Designing a minibinder against a Rhodobacterales L,D-transpeptidase family protein

The target is an L,D-transpeptidase family protein from Rhodobacterales, possibly a single domain of it.

Target sequence: MIAQFDDLVVTRWGARFQGRRYPCAIGRGGIGVKQGEGDGITPLGSYRLGGVGYRSDRIGFDAPALDCWPIGLCDIWSDDPRDPDYNQRINTRAHRFSHERLRRADPLYDIFAIVDYNWPDSVAGKGSAIFLHKWRKPRHPTEGCIAFAEDDLVAILAGWTPRSQVIIR

Starting minibinder sequence: DDDDDDDDEEEEEEEEELEKELKDLLELVKQHHEEGNLSESDIREFLEYVYENYSPENEELFNSFMKEVAELFPDVDVEKILDELKQ

All structures and changes in binding described here come from computation, and none has been measured.

1. The first variant puts leucine in place of Glu17, in the binder's first helix, and aspartate in place of Phe46, in its second. It comes out far behind in the prediction. Glu17 forms a salt bridge with the target's Arg20, and Phe46 lies against the target's Trp13, but the variant cannot be placed with confidence. Either losing a charge pair or bringing a carboxylate up to an indole ring could be costly. The starting sequence remains the working design.

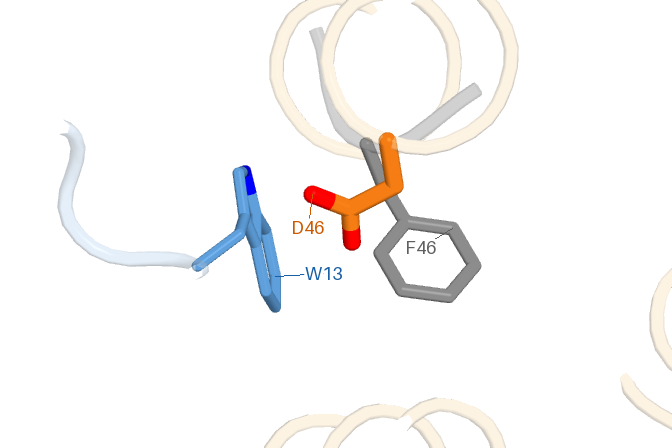
Aspartate in place of Phe46 beside the target's Trp13, with the variant laid onto the earlier pose, the old side chain gray, the new one orange and the target blue. Each close-up shows one of several predicted models, with close polar atoms joined by dashes; the text goes by what most predictions agree on, which may be fewer bonds.

2. With leucine in place of Phe46, computed binding is about the same. Leucine still rests on the target's Trp13, which suggests that a sizeable hydrophobic side chain can serve here without being aromatic. Nearby contacts shift: the binder's Leu25 reaches Trp13, for instance, while its Leu28 leaves the target's Arg139. The mutation is not kept.

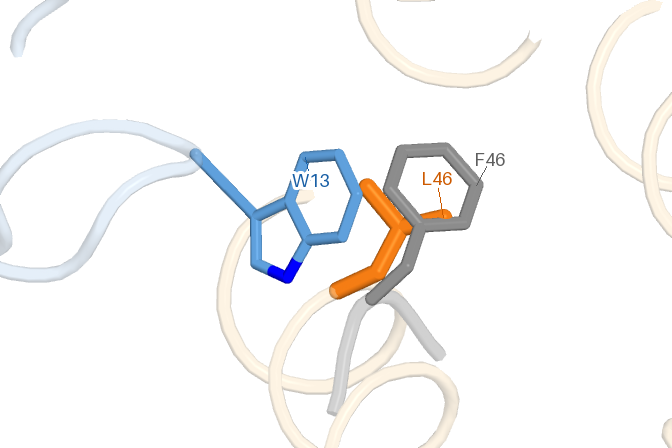
Leucine in place of Phe46, with the target's Trp13.

3. Isoleucine in place of Leu18 and phenylalanine in place of Leu28, both in the first helix, are together predicted to be advantageous. Leu18 has no lasting target contact, and isoleucine only grazes the target's Arg21. Phe28 lies against the target's Trp13 and Arg139, as leucine does, but its broad ring may suit the flat indole and guanidinium groups better. The binder's Asn53 and Tyr54 gain hydrogen bonds to Arg21, while its His32 leaves Trp13 and its Tyr49 leaves the target's Ala15. Neither mutation can take the credit alone, and both enter the working design.

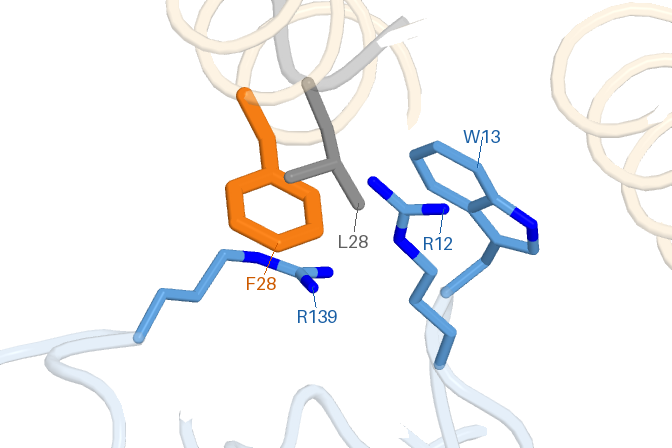
Phenylalanine in place of Leu28, with the target's Arg12, Trp13 and Arg139.

4. The modelled interaction gets weaker with glutamate in place of Asp24, in the first helix. Aspartate makes a salt bridge with the target's Arg139, whereas glutamate settles against the target's Pro138. Hydrogen bonds to the target's Arg12 and Arg21 also disappear. The charge is unchanged, so the extra methylene probably carries the carboxylate out of position. Asp24 stays.

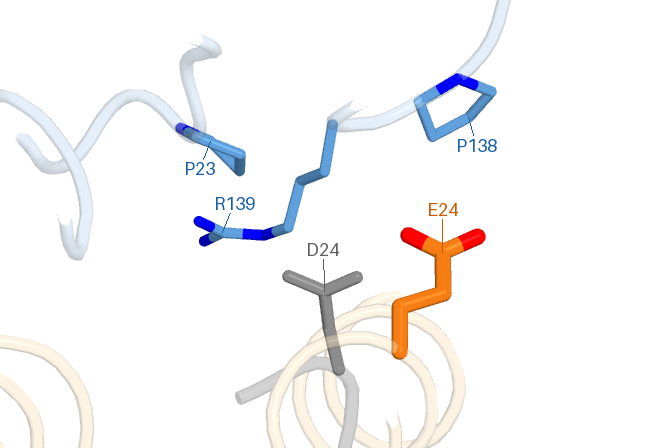
Glutamate in place of Asp24, with the target's Pro23, Pro138 and Arg139.

5. Methionine in place of Glu45, in the second helix, makes the binder much less likely to bind, by the model. Glu45 only brushes the target's Trp13. Methionine lies against the target's Gly14, Ala15 and Arg21, but with the binder in a different pose. The new hydrophobic side chain may encourage a poorer arrangement, so its added contacts are no evidence of improvement. The working design keeps glutamate.

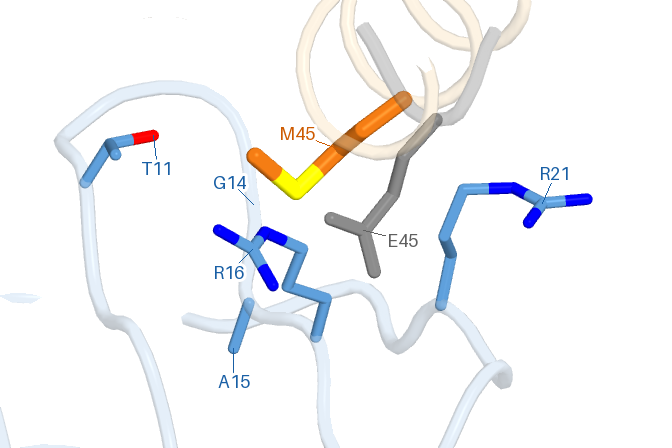
Methionine in place of Glu45, with the earlier binder laid onto the new pose and the target's Thr11, Gly14, Ala15, Arg16 and Arg21 drawn.

6. This variant has valine in place of Phe28 and, in the second helix, asparagine in place of Glu57. Computed binding goes down. Valine still touches the target's Trp13 and Arg139, though with less surface to offer, and the binder's His32 returns to Trp13. At position 57, a salt bridge with the target's Arg21 becomes a neutral hydrogen bond. Either change could explain the loss, and neither is retained.

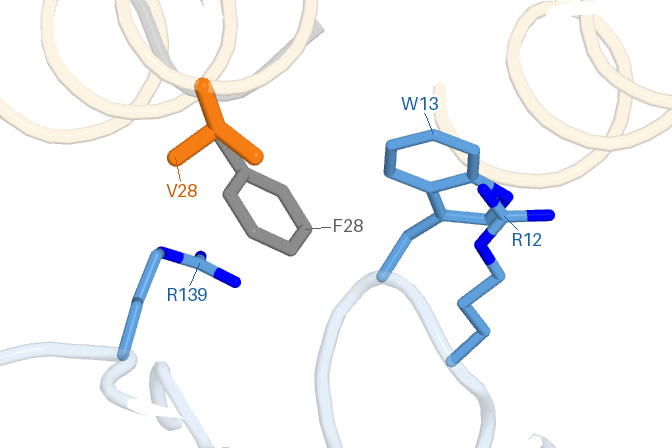
Valine in place of Phe28, with the target's Arg12, Trp13 and Arg139.

7. Alanine in place of Asp24 is predicted to be severely damaging. The salt bridge with the target's Arg139 is gone, and the methyl group finds no stable contact to replace it. Taken with variant 4, this suggests that the position needs both a negative charge and the short reach of aspartate. The working design is unchanged.

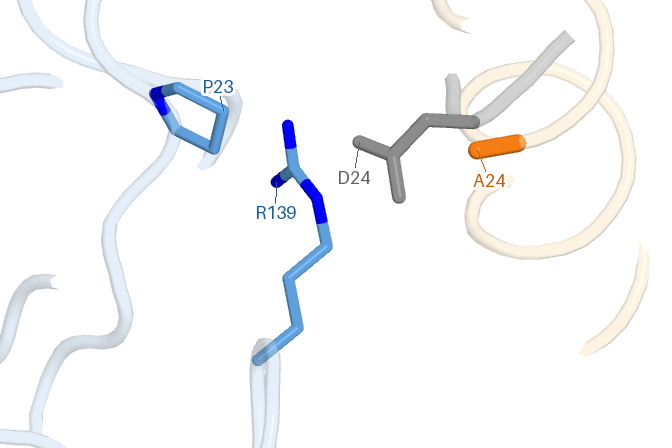
Alanine in place of Asp24, with the target's Pro23 and Arg139.

8. With histidine in place of Phe28 and glutamate in place of Asp42, in the second helix, the variant comes out behind in the prediction. Histidine stays against the target's Trp13 and Arg139, and glutamate preserves the salt bridge to the target's Arg12. The binder's His32, however, trades its hydrogen bond to Arg12 for contact with Trp13. The smaller, more polar ring may pack less well, or the longer acid may disturb the arrangement around Arg12. Both mutations are dropped.

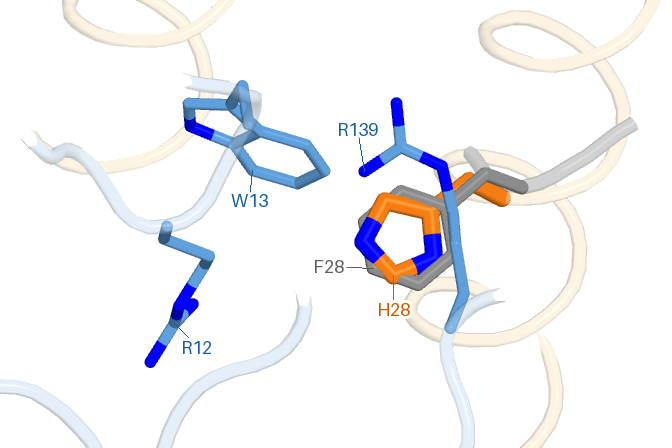
Histidine in place of Phe28, with the target's Arg12, Trp13 and Arg139.

9. Next come isoleucine in place of Phe28 and, in the second helix, threonine in place of Tyr49. Computed binding falls sharply. In the working design both rings touch the target's Trp13, with Phe28 also on its Arg139 and Tyr49 on its Gly14. The variant has no reliable pose. Exchanging both rings for smaller, beta-branched side chains plausibly strips too much packing from Trp13, although their separate effects are unknown. The rings stay.

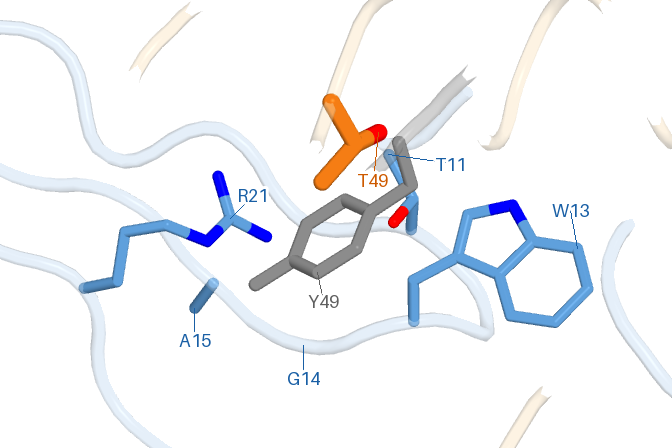
Threonine in place of Tyr49, with the target's Thr11, Trp13, Gly14, Ala15 and Arg21.

10. Aspartate in place of Glu57 is predicted to be tolerated. The shorter acid still forms the salt bridge with the target's Arg21. Unlike position 24, this site seems to accept either length, perhaps because the arginine can adjust to meet it. With no clear gain, the working design keeps Glu57.

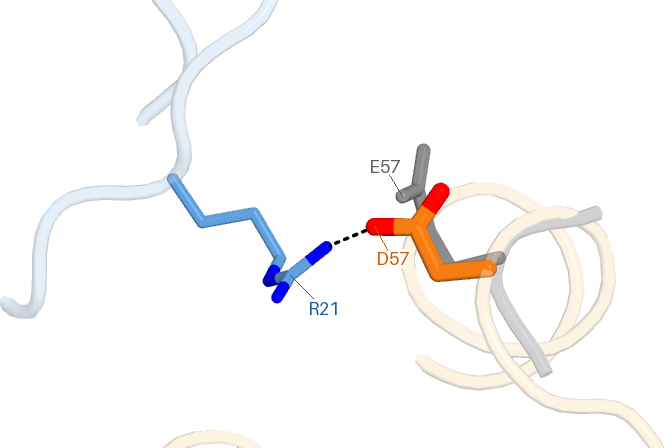
Aspartate in place of Glu57, with the target's Arg21.

11. The modelled interaction holds about steady with phenylalanine in place of Tyr49. The ring covers the target's Trp13 and Gly14 as before, although the binder's Tyr54 loses its hydrogen bond to the target's Arg21. The hydroxyl at position 49 therefore appears dispensable. The mutation is not carried forward.

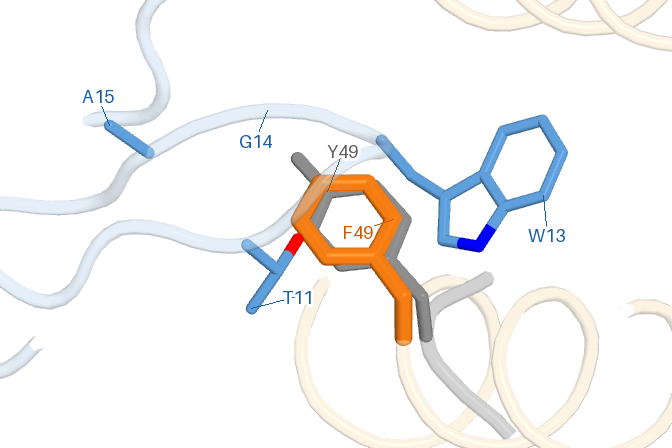
Phenylalanine in place of Tyr49, with the target's Thr11, Trp13, Gly14 and Ala15.

12. Serine in place of Phe46 leaves the binder less likely to bind, by the model. Serine still touches the target's Trp13, but the binder's Val29 no longer does. Some contacts are gained, while the binder's Asp24 and His32 lose their polar links to the target's Arg139 and Arg12, respectively. Since leucine is tolerated here in variant 2, hydrophobic bulk is probably what serine lacks. Phe46 remains.

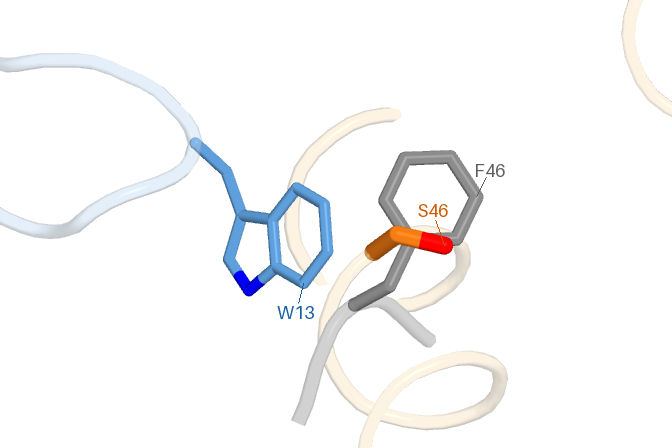
Serine in place of Phe46, with the target's Trp13.

13. Threonine in place of Leu25 and leucine in place of Phe28, both in the first helix, put the variant far behind in the prediction. Leu25 lightly touches the target's Trp13 and Arg139, whereas threonine grazes only Arg139. Leu28 keeps both partners, and the binder's His32 again gives up the target's Arg12 for Trp13. Thinner hydrophobic cover on the tryptophan may contribute, but these modest shifts do not fully explain so large a loss. Neither mutation is kept.

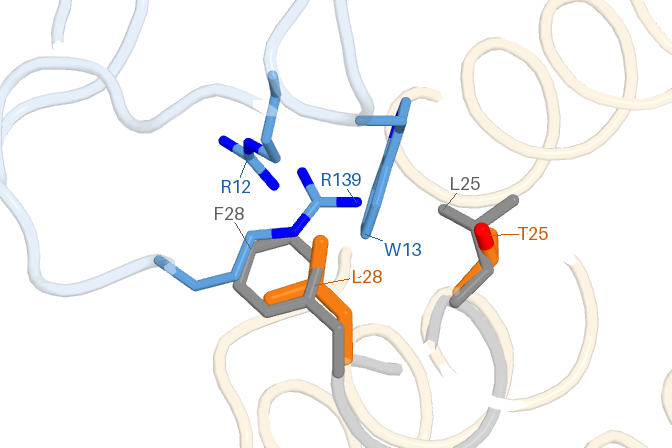
Leucine in place of Phe28 and threonine in place of Leu25, with the target's Arg12, Trp13 and Arg139.

14. Computed binding goes down with asparagine in place of Tyr49. Asparagine still meets the target's Trp13 and adds a hydrogen bond to its Thr11, but no longer covers its Gly14. Glycine leaves the strand's backbone exposed, a surface that a flat ring can fit closely. With phenylalanine tolerated, the inference is that ring packing is worth more here than the new hydrogen bond. Tyr49 stays.

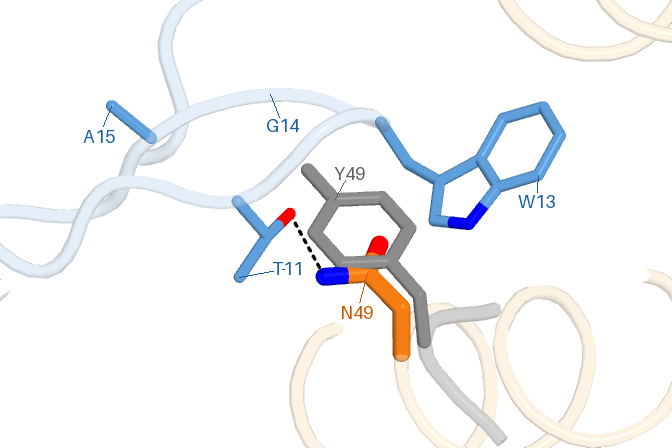
Asparagine in place of Tyr49, with the target's Thr11, Trp13, Gly14 and Ala15.

15. Arginine in place of Val29, in the first helix, together with leucine in place of Phe46, is predicted to be highly damaging. Both original residues lie against the target's Trp13, and the model finds no dependable placement for the variant. Leu46 alone is tolerated in the starting design, so suspicion falls on the arginine, a long cation introduced at a hydrophobic contact near the target's Arg12. It is not tested alone, however. Both mutations are set aside.

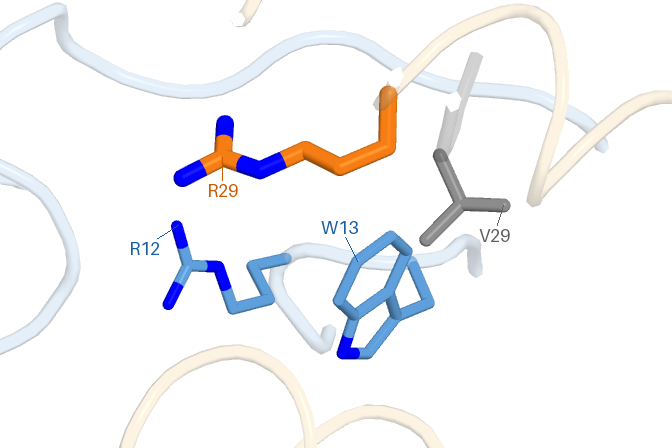
Arginine in place of Val29, with the target's Arg12 and Trp13.

16. With glutamate in place of His32, in the first helix, the modelled interaction gets stronger. The histidine's hydrogen bond to the target's Arg12 becomes a salt bridge. The binder's Asn37 also gains a backbone hydrogen bond with Arg12, and its Leu25 settles against the target's Trp13. A full negative charge probably holds the arginine better than a largely neutral imidazole can. Glu32 joins the working design.

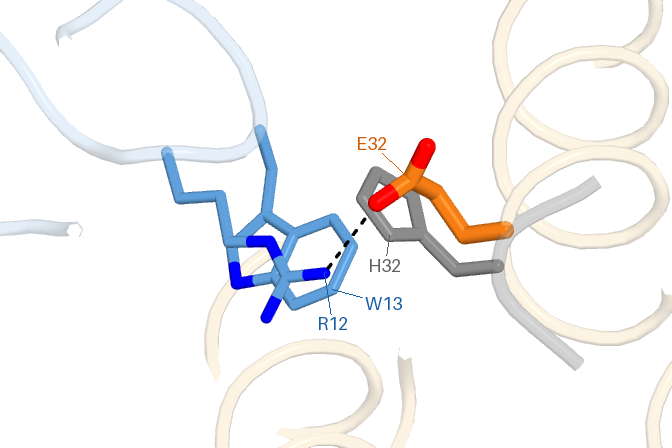
Glutamate in place of His32, with the target's Arg12 and Trp13.

17. Lysine in place of Asn37, in the loop between the binder's first two helices, comes out about level in the prediction. The hydrogen bond with the target's Arg12 persists. It is a backbone interaction, which may be why even a positive side chain is accepted. The working design retains Asn37.

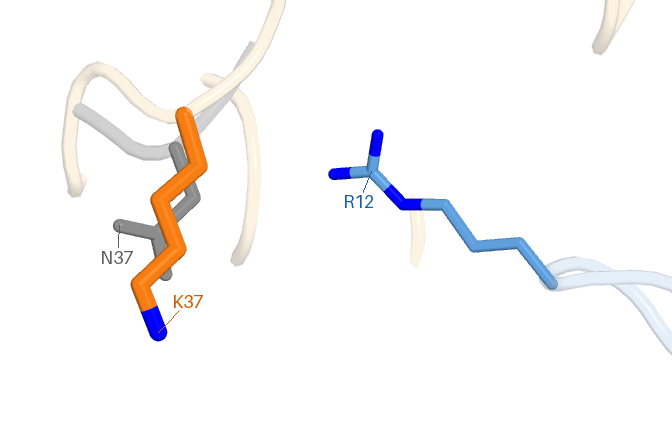
Lysine in place of Asn37, with the target's Arg12.

18. In the same loop, arginine in place of Leu38 makes the binder less likely to bind, by the model. Leucine rests on the target's Trp13, whereas arginine finds no lasting partner, and the binder's Leu25 also loses hold of Trp13. Unlike its neighbour, this position seems to work through its side chain, completing the hydrophobic cluster around the indole. Leu38 stays.

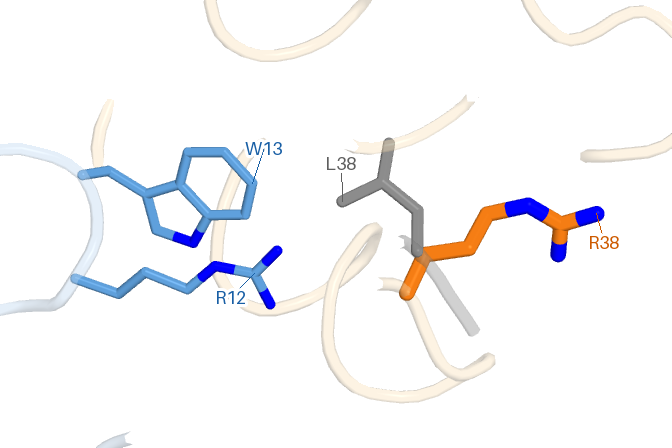
Arginine in place of Leu38, with the target's Arg12 and Trp13.

The best design overall is variant 16, with isoleucine in place of Leu18, phenylalanine in place of Leu28 and glutamate in place of His32. It comes out far ahead of the start in the prediction, and its interface is modelled with confidence.

Final sequence: DDDDDDDDEEEEEEEEEIEKELKDLLEFVKQEHEEGNLSESDIREFLEYVYENYSPENEELFNSFMKEVAELFPDVDVEKILDELKQ

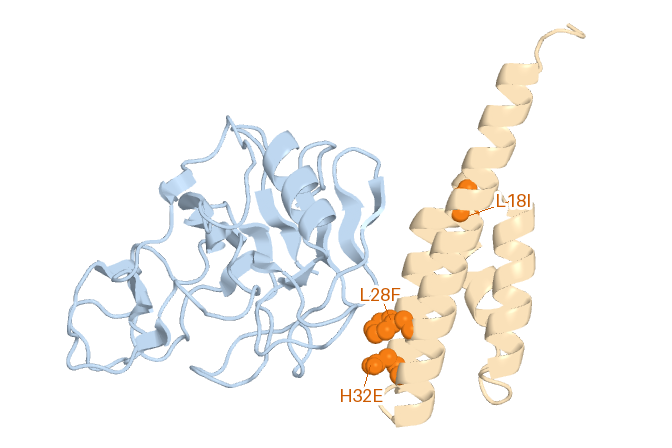
The whole final complex, with the target pale blue, the binder pale orange and the side chains that differ from the start as orange spheres.

The predictions favor a binder that surrounds the target's Trp13 with hydrophobic side chains and meets the nearby arginines with acids. The binder's Leu25, Phe28, Leu38, Phe46 and Tyr49 supply the packing. Position 46 accepts phenylalanine or leucine, and position 49 does best with an aromatic ring, with or without a hydroxyl. Phenylalanine is the best-supported choice at 28, although that position is never changed alone.

Among the polar contacts, the predictions favor aspartate specifically at binder position 24, facing the target's Arg139, and glutamate at 32, sharing the target's Arg12 with Asp42. The target's Arg21 pairs with the binder's Glu21 and with either acid at 57, and makes hydrogen bonds with its Asn53 and Tyr54. Position 37 contributes through its backbone and accepts lysine as well as asparagine.

The predictions argue against small polar or charged replacements in the cluster around Trp13, against lengthening or removing the acid at 24, and against methionine at 45, which changes the pose. Keeping a charge or adding a contact helps little if the side chain no longer fits its part of the target.